A glutamate on a surface helix is the most distinctive residue of this site on the DUF718 domain protein from Hypocreales. Small and nonpolar side chains surround it, and a stretch of loop and short helix lies alongside. The binder is an antibody Fv. All structures here are modelled, and every effect on binding is a computed judgment of the predicted interface, not a measurement.

Target sequence: MWQPTSPTSEEPAPTAPHGHARTLSMKQKNPGRWFGQVIRLKKDRVDEYKACHAKVWPEVLKQIKDCGIEDYSIFYDDSLGLLFATFRYIGYDYAGDMEKMAGNPKVREWWKMTDSMQESLVEGAVSSEAGTPSWWKPMEQVFFQP

Starting design: VH: QVQLQESGPGLVKPSETLSLTCTVSGFSIDKYFWHWVRQAPGKGLEWLGVIYSPDNTKYNTPFTSRLTISVDTSKNQFSLKLSSVTAADTAVYYCARQYFTYLDHWGQGTLVTVSS VL: EIVLTQSPDFQSVTPKEKVTITCRASQSVDGYLHWYQQKPDQSPKLLIKHATTLLSGIPSRFSGSGSGTDFTLTINSLEAEDAATYYCQQSYQLPWTFGQGTKLEIK

A model of the two together, with the target as the first chain:
């Protein structure tokens, strides 16, 4: 599905002290950063891929939301055989949130299924569950209009 | 509850093959990824390689021609073979479990000395 | 291949003082940077995962910070049991690499 790699870390991360008792709350939300990703979809699995994404498992949808992933879209180009995904990450610890994804048994089961339909474009990538190298190839954002 | 234990000969002659086994207890070996790391006496840690599945291993560049990592799921073990050893291969060898993207459990380590 | 450079190589420290160890990566590792403690004749022990997250059972005097290329391990009030060698390690890409280590001694 998607992987915990990002372009450089230019987004401001919260600097709240670790381990302190804090009054910091969700008063100011992270403005987020956008990810763009690409992967190959096996030609004989296209209909299956579309079918399972027509009704994504509720447990997977909940985990995506709990991990700060918003505005998640996957696009498919049949002539290229490629899936393109975009999403906005609004959390503060991307690697930690991706670990929470990988720790959910339903997400791992979902990824095992979807990984089997895909071919990674990233040298050395083995699975979504492995986390790195990224299963989906990260793309550089070259333009953004708020 | 997760425990890893390295075993194998502590002395290996130059030009021969170093062979170690890591025995895993506390869960099934096929649910995680497994690494070998070594440390020459008085030196730092050196990553050797990882096994993701019986058919998928990756090795650090200096070892690609000499290193084989394998897994035996029926015995809950994974193994290292390093061929054509020299004195430079004398080290403490550790096995370790990858959870997500970090090594959360390590074996106690076993010293292998390469000497005539 | 990503080279991790730690500083300092050695430090002799008075108990109760604050200790800072840095790790610089030759290219971004995002947040996939981990800290290990190794006491003499022992295997490495994971202290901090993902640059900032303390493992369960690790004393709160340990903390980590940083992202991208510059990372810091802090021991806020050094105790005698903290005498050890500390390693940073990146898991962003293969091959996985370790810093050269920082040895802390008690004065």
């Amino acid at each position: 599905m998607w992987q915990p790699t990002s372009p450089t870390s230019e987004e401001p991360a919260p600097t709240a002290p670790h381990g302190h008792a804090r009054t910091l709350s969700m008063k100011q939300k992270n403005p987020g950063r956008w990810f763009g990703q690409v992967i190959r979809l096996k030609k004989d699995r296209v209909d299956e891929y579309k079918a399972c994404h027509a009704k994504v498992w509720p447990e997977v949808l909940k985990q995506i939301k709990d991990c700060g992933i918003e505005d998640y879209s996957i696009f498919y180009d049949d002539s290229l055989g490629l899936l393109f995904a975009t999403f906005r990450y609004i959390g503060y610890d991307y690697a930690g949130d991706m670990e929470k994804m990988a720790g959910n048994p339903k997400v791992r089961e979902w990824w095992k299924m979807t990984d089997s339909m895909q071919e990674s474009l990233v040298e050395g990538a083995v699975s979504s569950e492995a986390g790195t190298p990224s299963w989906w190839k990260p793309m550089e954002q070259v333009f953004f209009q708020p | 509850q997760v425990q890893l234990q390295e075993s194998g000969p502590g002395l290996v002659k130059p030009s021969e093959t170093l062979s170690l086994t890591c025995t895993v207890s506390g869960f099934s070996i096929d649910k995680y990824f497994w690494h070998w790391v070594r440390q020459a006496p008085g030196k730092g840690l050196e990553w050797l390689g990882v096994i993701y599945s019986p058919d998928n291993t990756k090795y650090n560049t200096p070892f690609t021609s000499r290193l084989t990592i394998s897994v035996d799921t029926s015995k809950n073990q994974f193994s290292l073979k390093l061929s054509s050893v020299t004195a430079a291969d004398t080290a403490v060898y550790y096995c370790a479990r990858q959870y997500f993207t970090y090594l959360d459990h390590w074996g106690q380590g076993t010293l292998v000395t390469v000497s005539s | 291949e990503i080279v991790l450079t730690q500083s300092p190589d050695f430090q002799s420290v008075t108990p109760k003082e604050k200790v800072t160890i840095t790790c610089r990566a030759s290219q971004s590792v995002d947040g996939y940077l981990h800290w290990y403690q190794q006491k003499p004749d022992q295997s490495p022990k994971l202290l901090i995962k993902h640059a900032t997250t303390l493992l369960s059972g690790i004393p709160s005097r340990f903390s980590g910070s940083g992202s991208g290329t510059d990372f810091t391990l802090t021991i806020n009030s050094l105790e005698a049991e903290d005498a050890a060698t500390y390693y940073c390690q990146q898991s962003y890409q293969l091959p996985w690499t370790f810093g050269q280590g920082t040895k802390l001694e008690i004065k």

Binder residues are marked HC (heavy chain) or LC (light chain), and unmarked residues belong to the target. Numbering runs sequentially along each chain. At the start, the glutamate, E99, forms a salt bridge with LC K49 and a hydrogen bond with HC Y102, while HC F100 lies across M98, E99, A102 and G131. This design is the first lead.

## Variant 1: LC 92 and 96

LC Y92L and LC W96M replace aromatic residues in CDR-L3. The tyrosine only grazes S6, T132 and P133, and the tryptophan has no stable contact.

The pair is expected to help, and the variant becomes the current lead. LC L92 makes a backbone hydrogen bond to T132, which LC M96 brushes. HC Y52 gains contact with A130 and a hydrogen bond to the T132 backbone, and HC N56 reaches V126. Slimmer side chains may let this stretch settle between the chains, though neither substitution is tested alone.

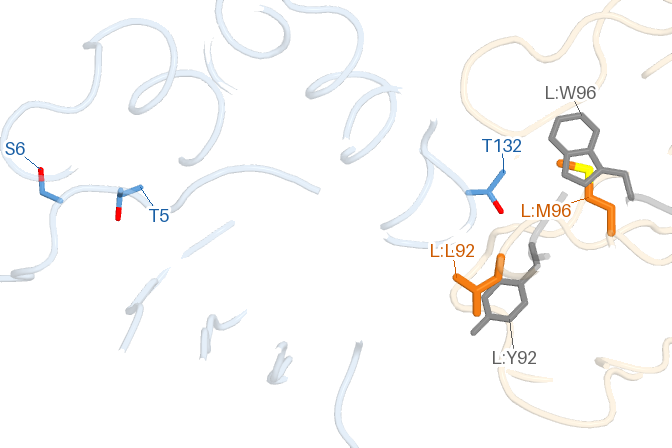
LC Y92L and LC W96M, with old side chains in gray, new ones in orange, and target residues T5, S6 and T132 in blue. Only one of the repeated predictions is pictured each time, with dashes for its possible hydrogen bonds; only those that persist from model to model count as bonds in the text.

## Variant 2: HC 52 and 102, LC 31

The substitutions are HC Y52W, HC Y102L and LC G31F. HC Y52 contacts V126, A130 and the T132 backbone, HC Y102 bonds to E99, and LC G31 skims A95.

This set is expected to hurt and is dropped. In a shifted pose, HC W52 retains only V126, HC L102 hardly reaches E99, and LC F31 finds no lasting partner. Losing the tyrosines' hydrogen bonds is a plausible cause.

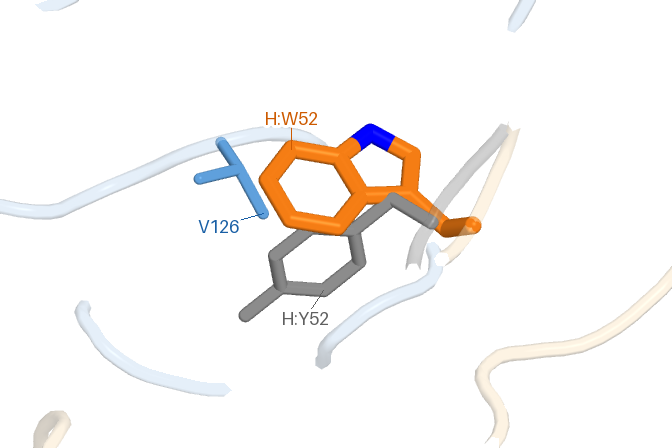
HC Y52W beside V126, with the old binder laid onto the new pose.

## Variant 3: HC 102, LC 32

HC Y102S shortens the residue bonded to E99, and LC Y32K puts a charge where a ring rests against Y94 and A95.

Together they are expected to hurt badly, so the current lead stands. No reliable pose emerges to explain why, although both substitutions remove aromatic surface from the E99 helix.

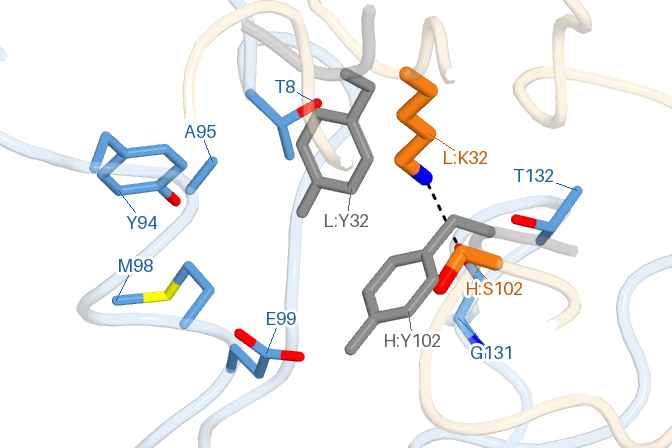
LC Y32K and HC Y102S near Y94, A95, M98 and E99.

## Variant 4: HC 52 and 101, LC 49

HC Y52M removes the hydroxyl facing T132, HC T101Y enlarges a residue lying against G131 and T132, and LC K49Y replaces the framework lysine paired with E99.

The combination is expected to hurt greatly and is set aside. The binder docks differently, with HC M52 on V126, LC Y49 on A95 and HC Y101 making only glancing contact. The lost polar bonds and crowding near G131 could each contribute.

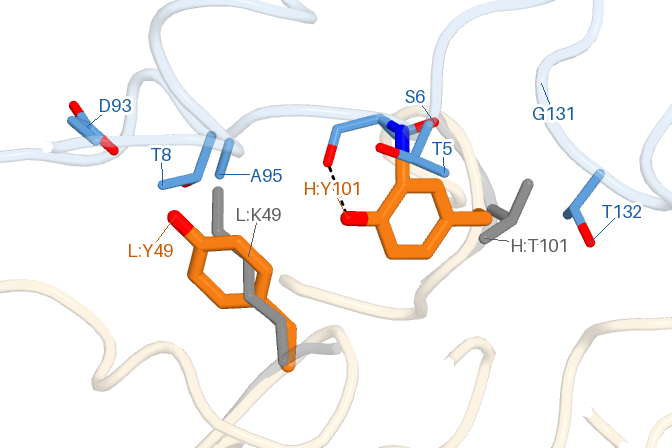
HC T101Y and LC K49Y near D93, A95, G131 and T132, with the old binder laid onto the new pose.

## Variant 5: HC 33, 56 and 100

HC F33Y, HC N56T and HC F100W alter residues that touch, respectively, A130, V126 and the patch of M98, E99 and A102.

Though conservative, they are expected to hurt, and the current lead is unchanged. HC Y33 adds E129, HC T56 keeps V126, and HC W100 extends to W111, E129 and G131. These broader contacts do not explain the decline.

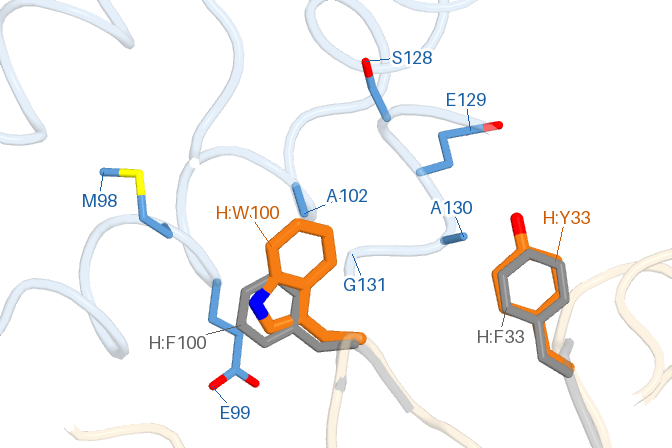
HC F100W and HC F33Y with M98, E99, A102, E129 and A130.

## Variant 6: HC 33 and 100, LC 92

HC F100W recurs on the helix patch, now with HC F33P at the A130 contact and LC L92Q at a backbone bond to T132.

This grouping is also expected to hurt and is not kept. HC W100 covers the patch and G131, and LC Q92 preserves the backbone bond, but HC P33 loses hold of the target. The missing ring over A130 is a likely cost.

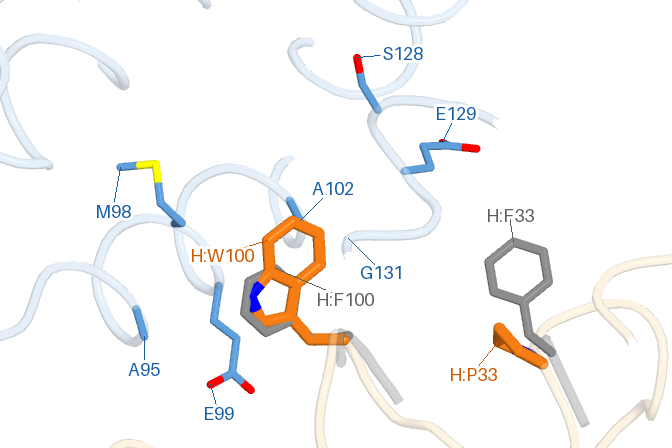
HC F100W and HC F33P with M98, E99, A102, E129 and G131.

## Variant 7: HC 29, 98 and 100

HC I29D and HC Q98R accompany HC F100W. HC I29 has no persistent contact, HC Q98 bonds to the A130 backbone, and HC F100 sits on the helix patch.

The substitutions are expected to help, and all pass into the current lead. HC R98 bonds to the backbones of A130 and T132, and HC W100 adds W111, E129 and G131, while HC T101 and LC L92 loosen from T132. HC D29 stays off the target, but its neighbor HC D30 gains salt bridges to R108 and K112, despite nearing the like-charged E129. Since the tryptophan also appears in variants 5 and 6, the gain probably depends on its context, perhaps these new charge pairs and the retained HC F33.

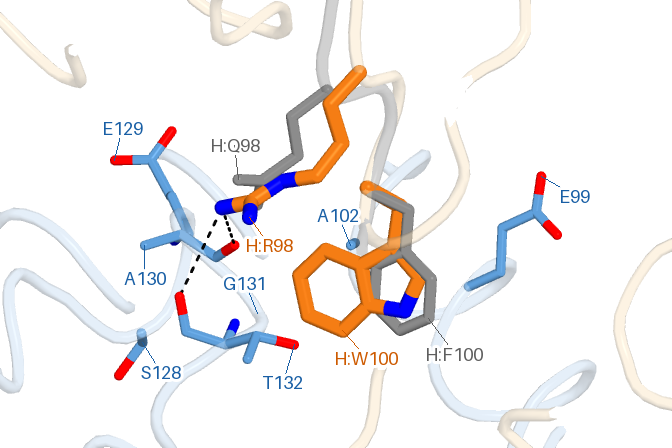
HC F100W and HC Q98R with E99, A102, A130, G131 and T132.

## Variant 8: HC 56 and 98, LC 94

HC N56G removes a side chain touching V126, HC R98P replaces the donor to the A130 and T132 backbones, and LC L94E puts a charge against T132 and P133.

The changes are expected to hurt severely and are discarded. The pose moves, HC G56 and HC P98 disengage, and LC E94 keeps only P133. Proline cannot donate hydrogen bonds and may also distort CDR-H3.

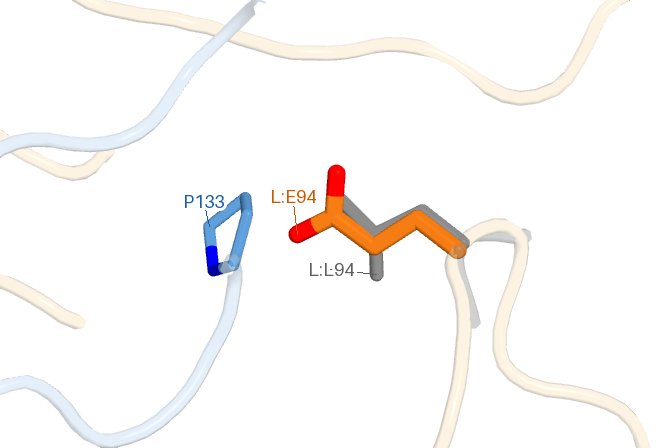
LC L94E beside P133, with the old binder laid onto the new pose.

## Variant 9: HC 31, 33 and 98

HC K31P, HC F33L and HC R98K change the residues that meet R108, A130, and the A130 and T132 backbones, respectively.

The current lead stays, as this trio is expected to hurt. HC L33 and HC K98 keep their partners, but HC P31 leaves R108. Also lost are the links from HC D30 to K112, HC Y52 to T132 and LC D30 to R33. A reshaped CDR-H1 may be responsible.

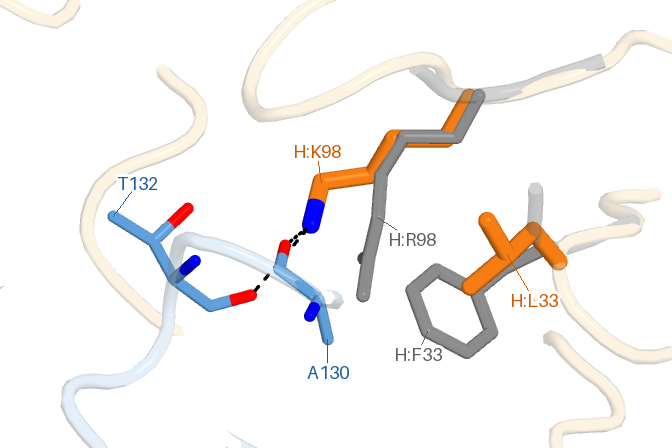
HC R98K and HC F33L with A130 and T132, the old binder laid onto the new pose.

## Variant 10: LC 31, 32 and 50

LC G31M, LC Y32D and LC H50I all face the start of the E99 helix. The glycine grazes A95, the tyrosine rests on it, and the histidine spans A95, G96 and E99.

Replacing them is expected to hurt considerably, and none is carried forward. The binder cannot be placed with confidence. An aspartate may be poorly suited to nonpolar A95, especially with D93 and E99 nearby.

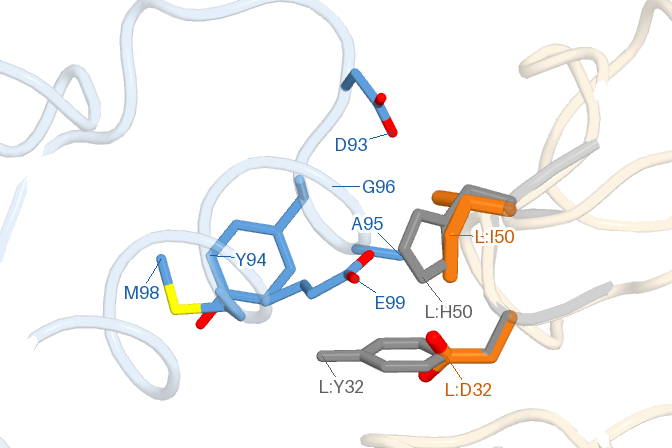
LC H50I and LC Y32D near D93, A95, G96 and E99, with the variant laid onto the earlier pose.

## Variant 11: HC 98 and 101, LC 91

HC R98H, HC T101N and LC S91N line one short target segment. The arginine bonds to A130 and T132, the threonine touches G131, and the serine makes a backbone bond to T132.

These are expected to hurt, leaving the current lead in place. LC N91 adds a hydrogen bond to T132 and HC N101 keeps G131, but HC H98 and HC Y52 no longer bond to T132. Salt bridges to R108 and R33 also disappear, and the losses apparently outweigh the gain.

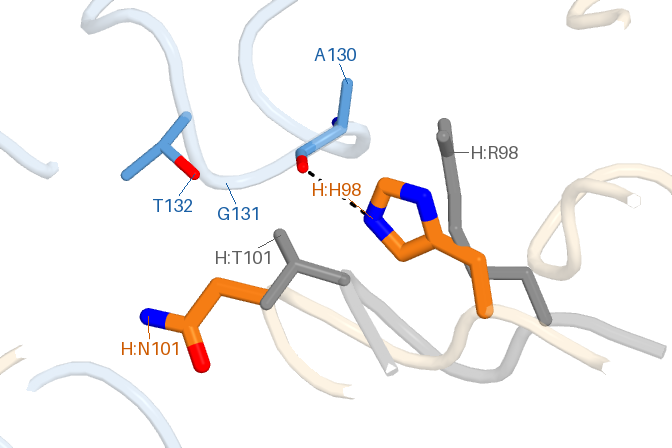
HC R98H and HC T101N with A130, G131 and T132.

## Variant 12: HC 100, LC 30 and 92

HC W100K replaces the ring bridging the helix patch and G131, LC D30E lengthens the partner of R33, and LC L92T alters a faint contact with T132.

The variant is expected to hurt binding sharply and is dropped. Its pose is too uncertain to yield contacts, but lysine seems unlikely to replace the broad nonpolar face of tryptophan, even beside acidic E99.

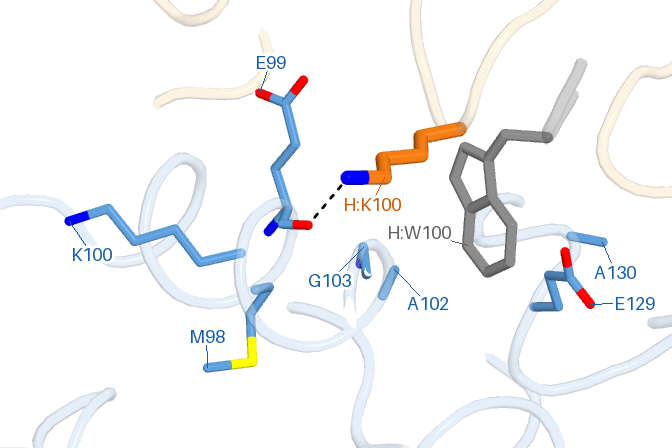
HC W100K with M98, E99, A102, E129 and A130.

## Variant 13: HC 52, 99 and 100

HC Y52L, HC Y99F and HC W100Q each change an aromatic residue. HC Y52 engages V126, A130 and T132, HC Y99 leans on E99, and HC W100 covers the helix patch.

Jointly they are expected to hurt by a wide margin, so the current lead remains. No dependable pose results. As in variants 4 and 12, losing a ring at HC 52 or HC 100 is a reasonable suspect.

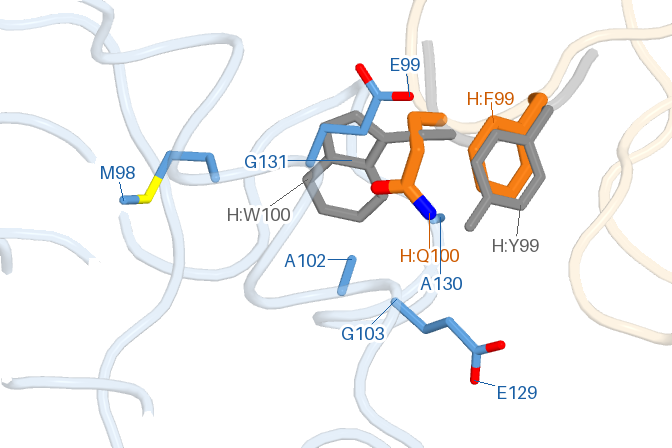
HC W100Q and HC Y99F with M98, E99, A102 and G131.

## Variant 14: HC 58 and 98, LC 32

HC K58Y changes the residue on G124, HC R98Q restores the original glutamine where arginine bonds to A130 and T132, and LC Y32F removes the hydroxyl from the ring on A95.

This set is expected to help and becomes the current lead. HC Y58 stays on G124, and LC F32 covers both Y94 and A95. HC Q98 bonds only to A130, and HC W100 releases W111 and E129. Better ring packing may compensate, but no substitution is isolated. The arginine is evidently dispensable in this setting.

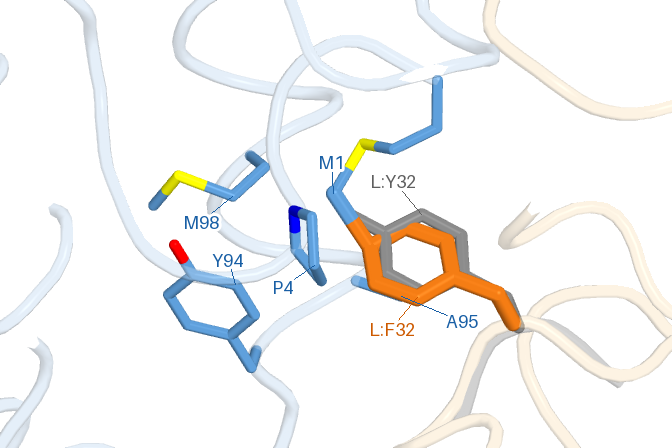
LC Y32F with Y94, A95 and M98.

## What the target favors

Variant 14 is the best design overall and is predicted to bind far better than the start. It carries HC I29D, HC K58Y, HC F100W, LC Y32F, LC Y92L and LC W96M.

Final design: VH: QVQLQESGPGLVKPSETLSLTCTVSGFSDDKYFWHWVRQAPGKGLEWLGVIYSPDNTYYNTPFTSRLTISVDTSKNQFSLKLSSVTAADTAVYYCARQYWTYLDHWGQGTLVTVSS VL: EIVLTQSPDFQSVTPKEKVTITCRASQSVDGFLHWYQQKPDQSPKLLIKHATTLLSGIPSRFSGSGSGTDFTLTINSLEAEDAATYYCQQSLQLPMTFGQGTKLEIK

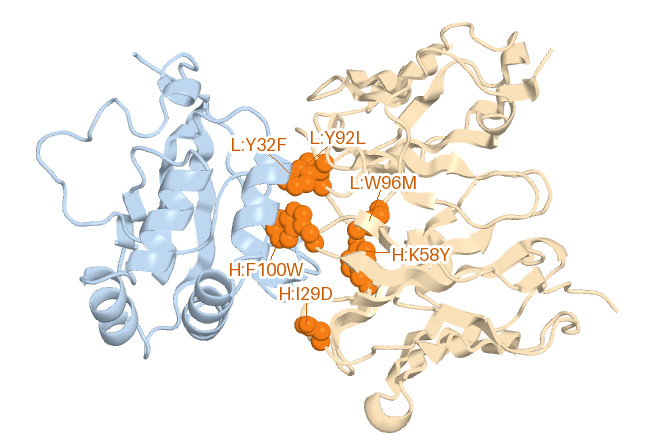
The final complex, with the target in pale blue, the binder in pale orange, and side chains that differ from the start as orange spheres.

Because substitutions always come in groups, preferences at single positions are inferences. On the helix, the predictions favor enclosing E99 with a positive charge at LC 49 and a tyrosine at HC 102. They also favor a large aromatic residue at HC 100 over M98 and A102, and rings at LC 32 and LC 50 against A95.

From G124 to P133, they favor phenylalanine at HC 33, tyrosines at HC 52 and HC 58, glutamine or arginine at HC 98 to bond with the backbone, a compact threonine at HC 101, and aliphatic side chains in CDR-L3. At the rim, HC D30 pairs with R108 and K112, and LC D30 with R33.

The predictions disfavor prolines at the heavy-chain contacts, loss of the hydrogen-bonding tyrosines, and charged or nonaromatic polar residues at HC 100 or LC 32. Extra contacts alone do not ensure better predicted binding.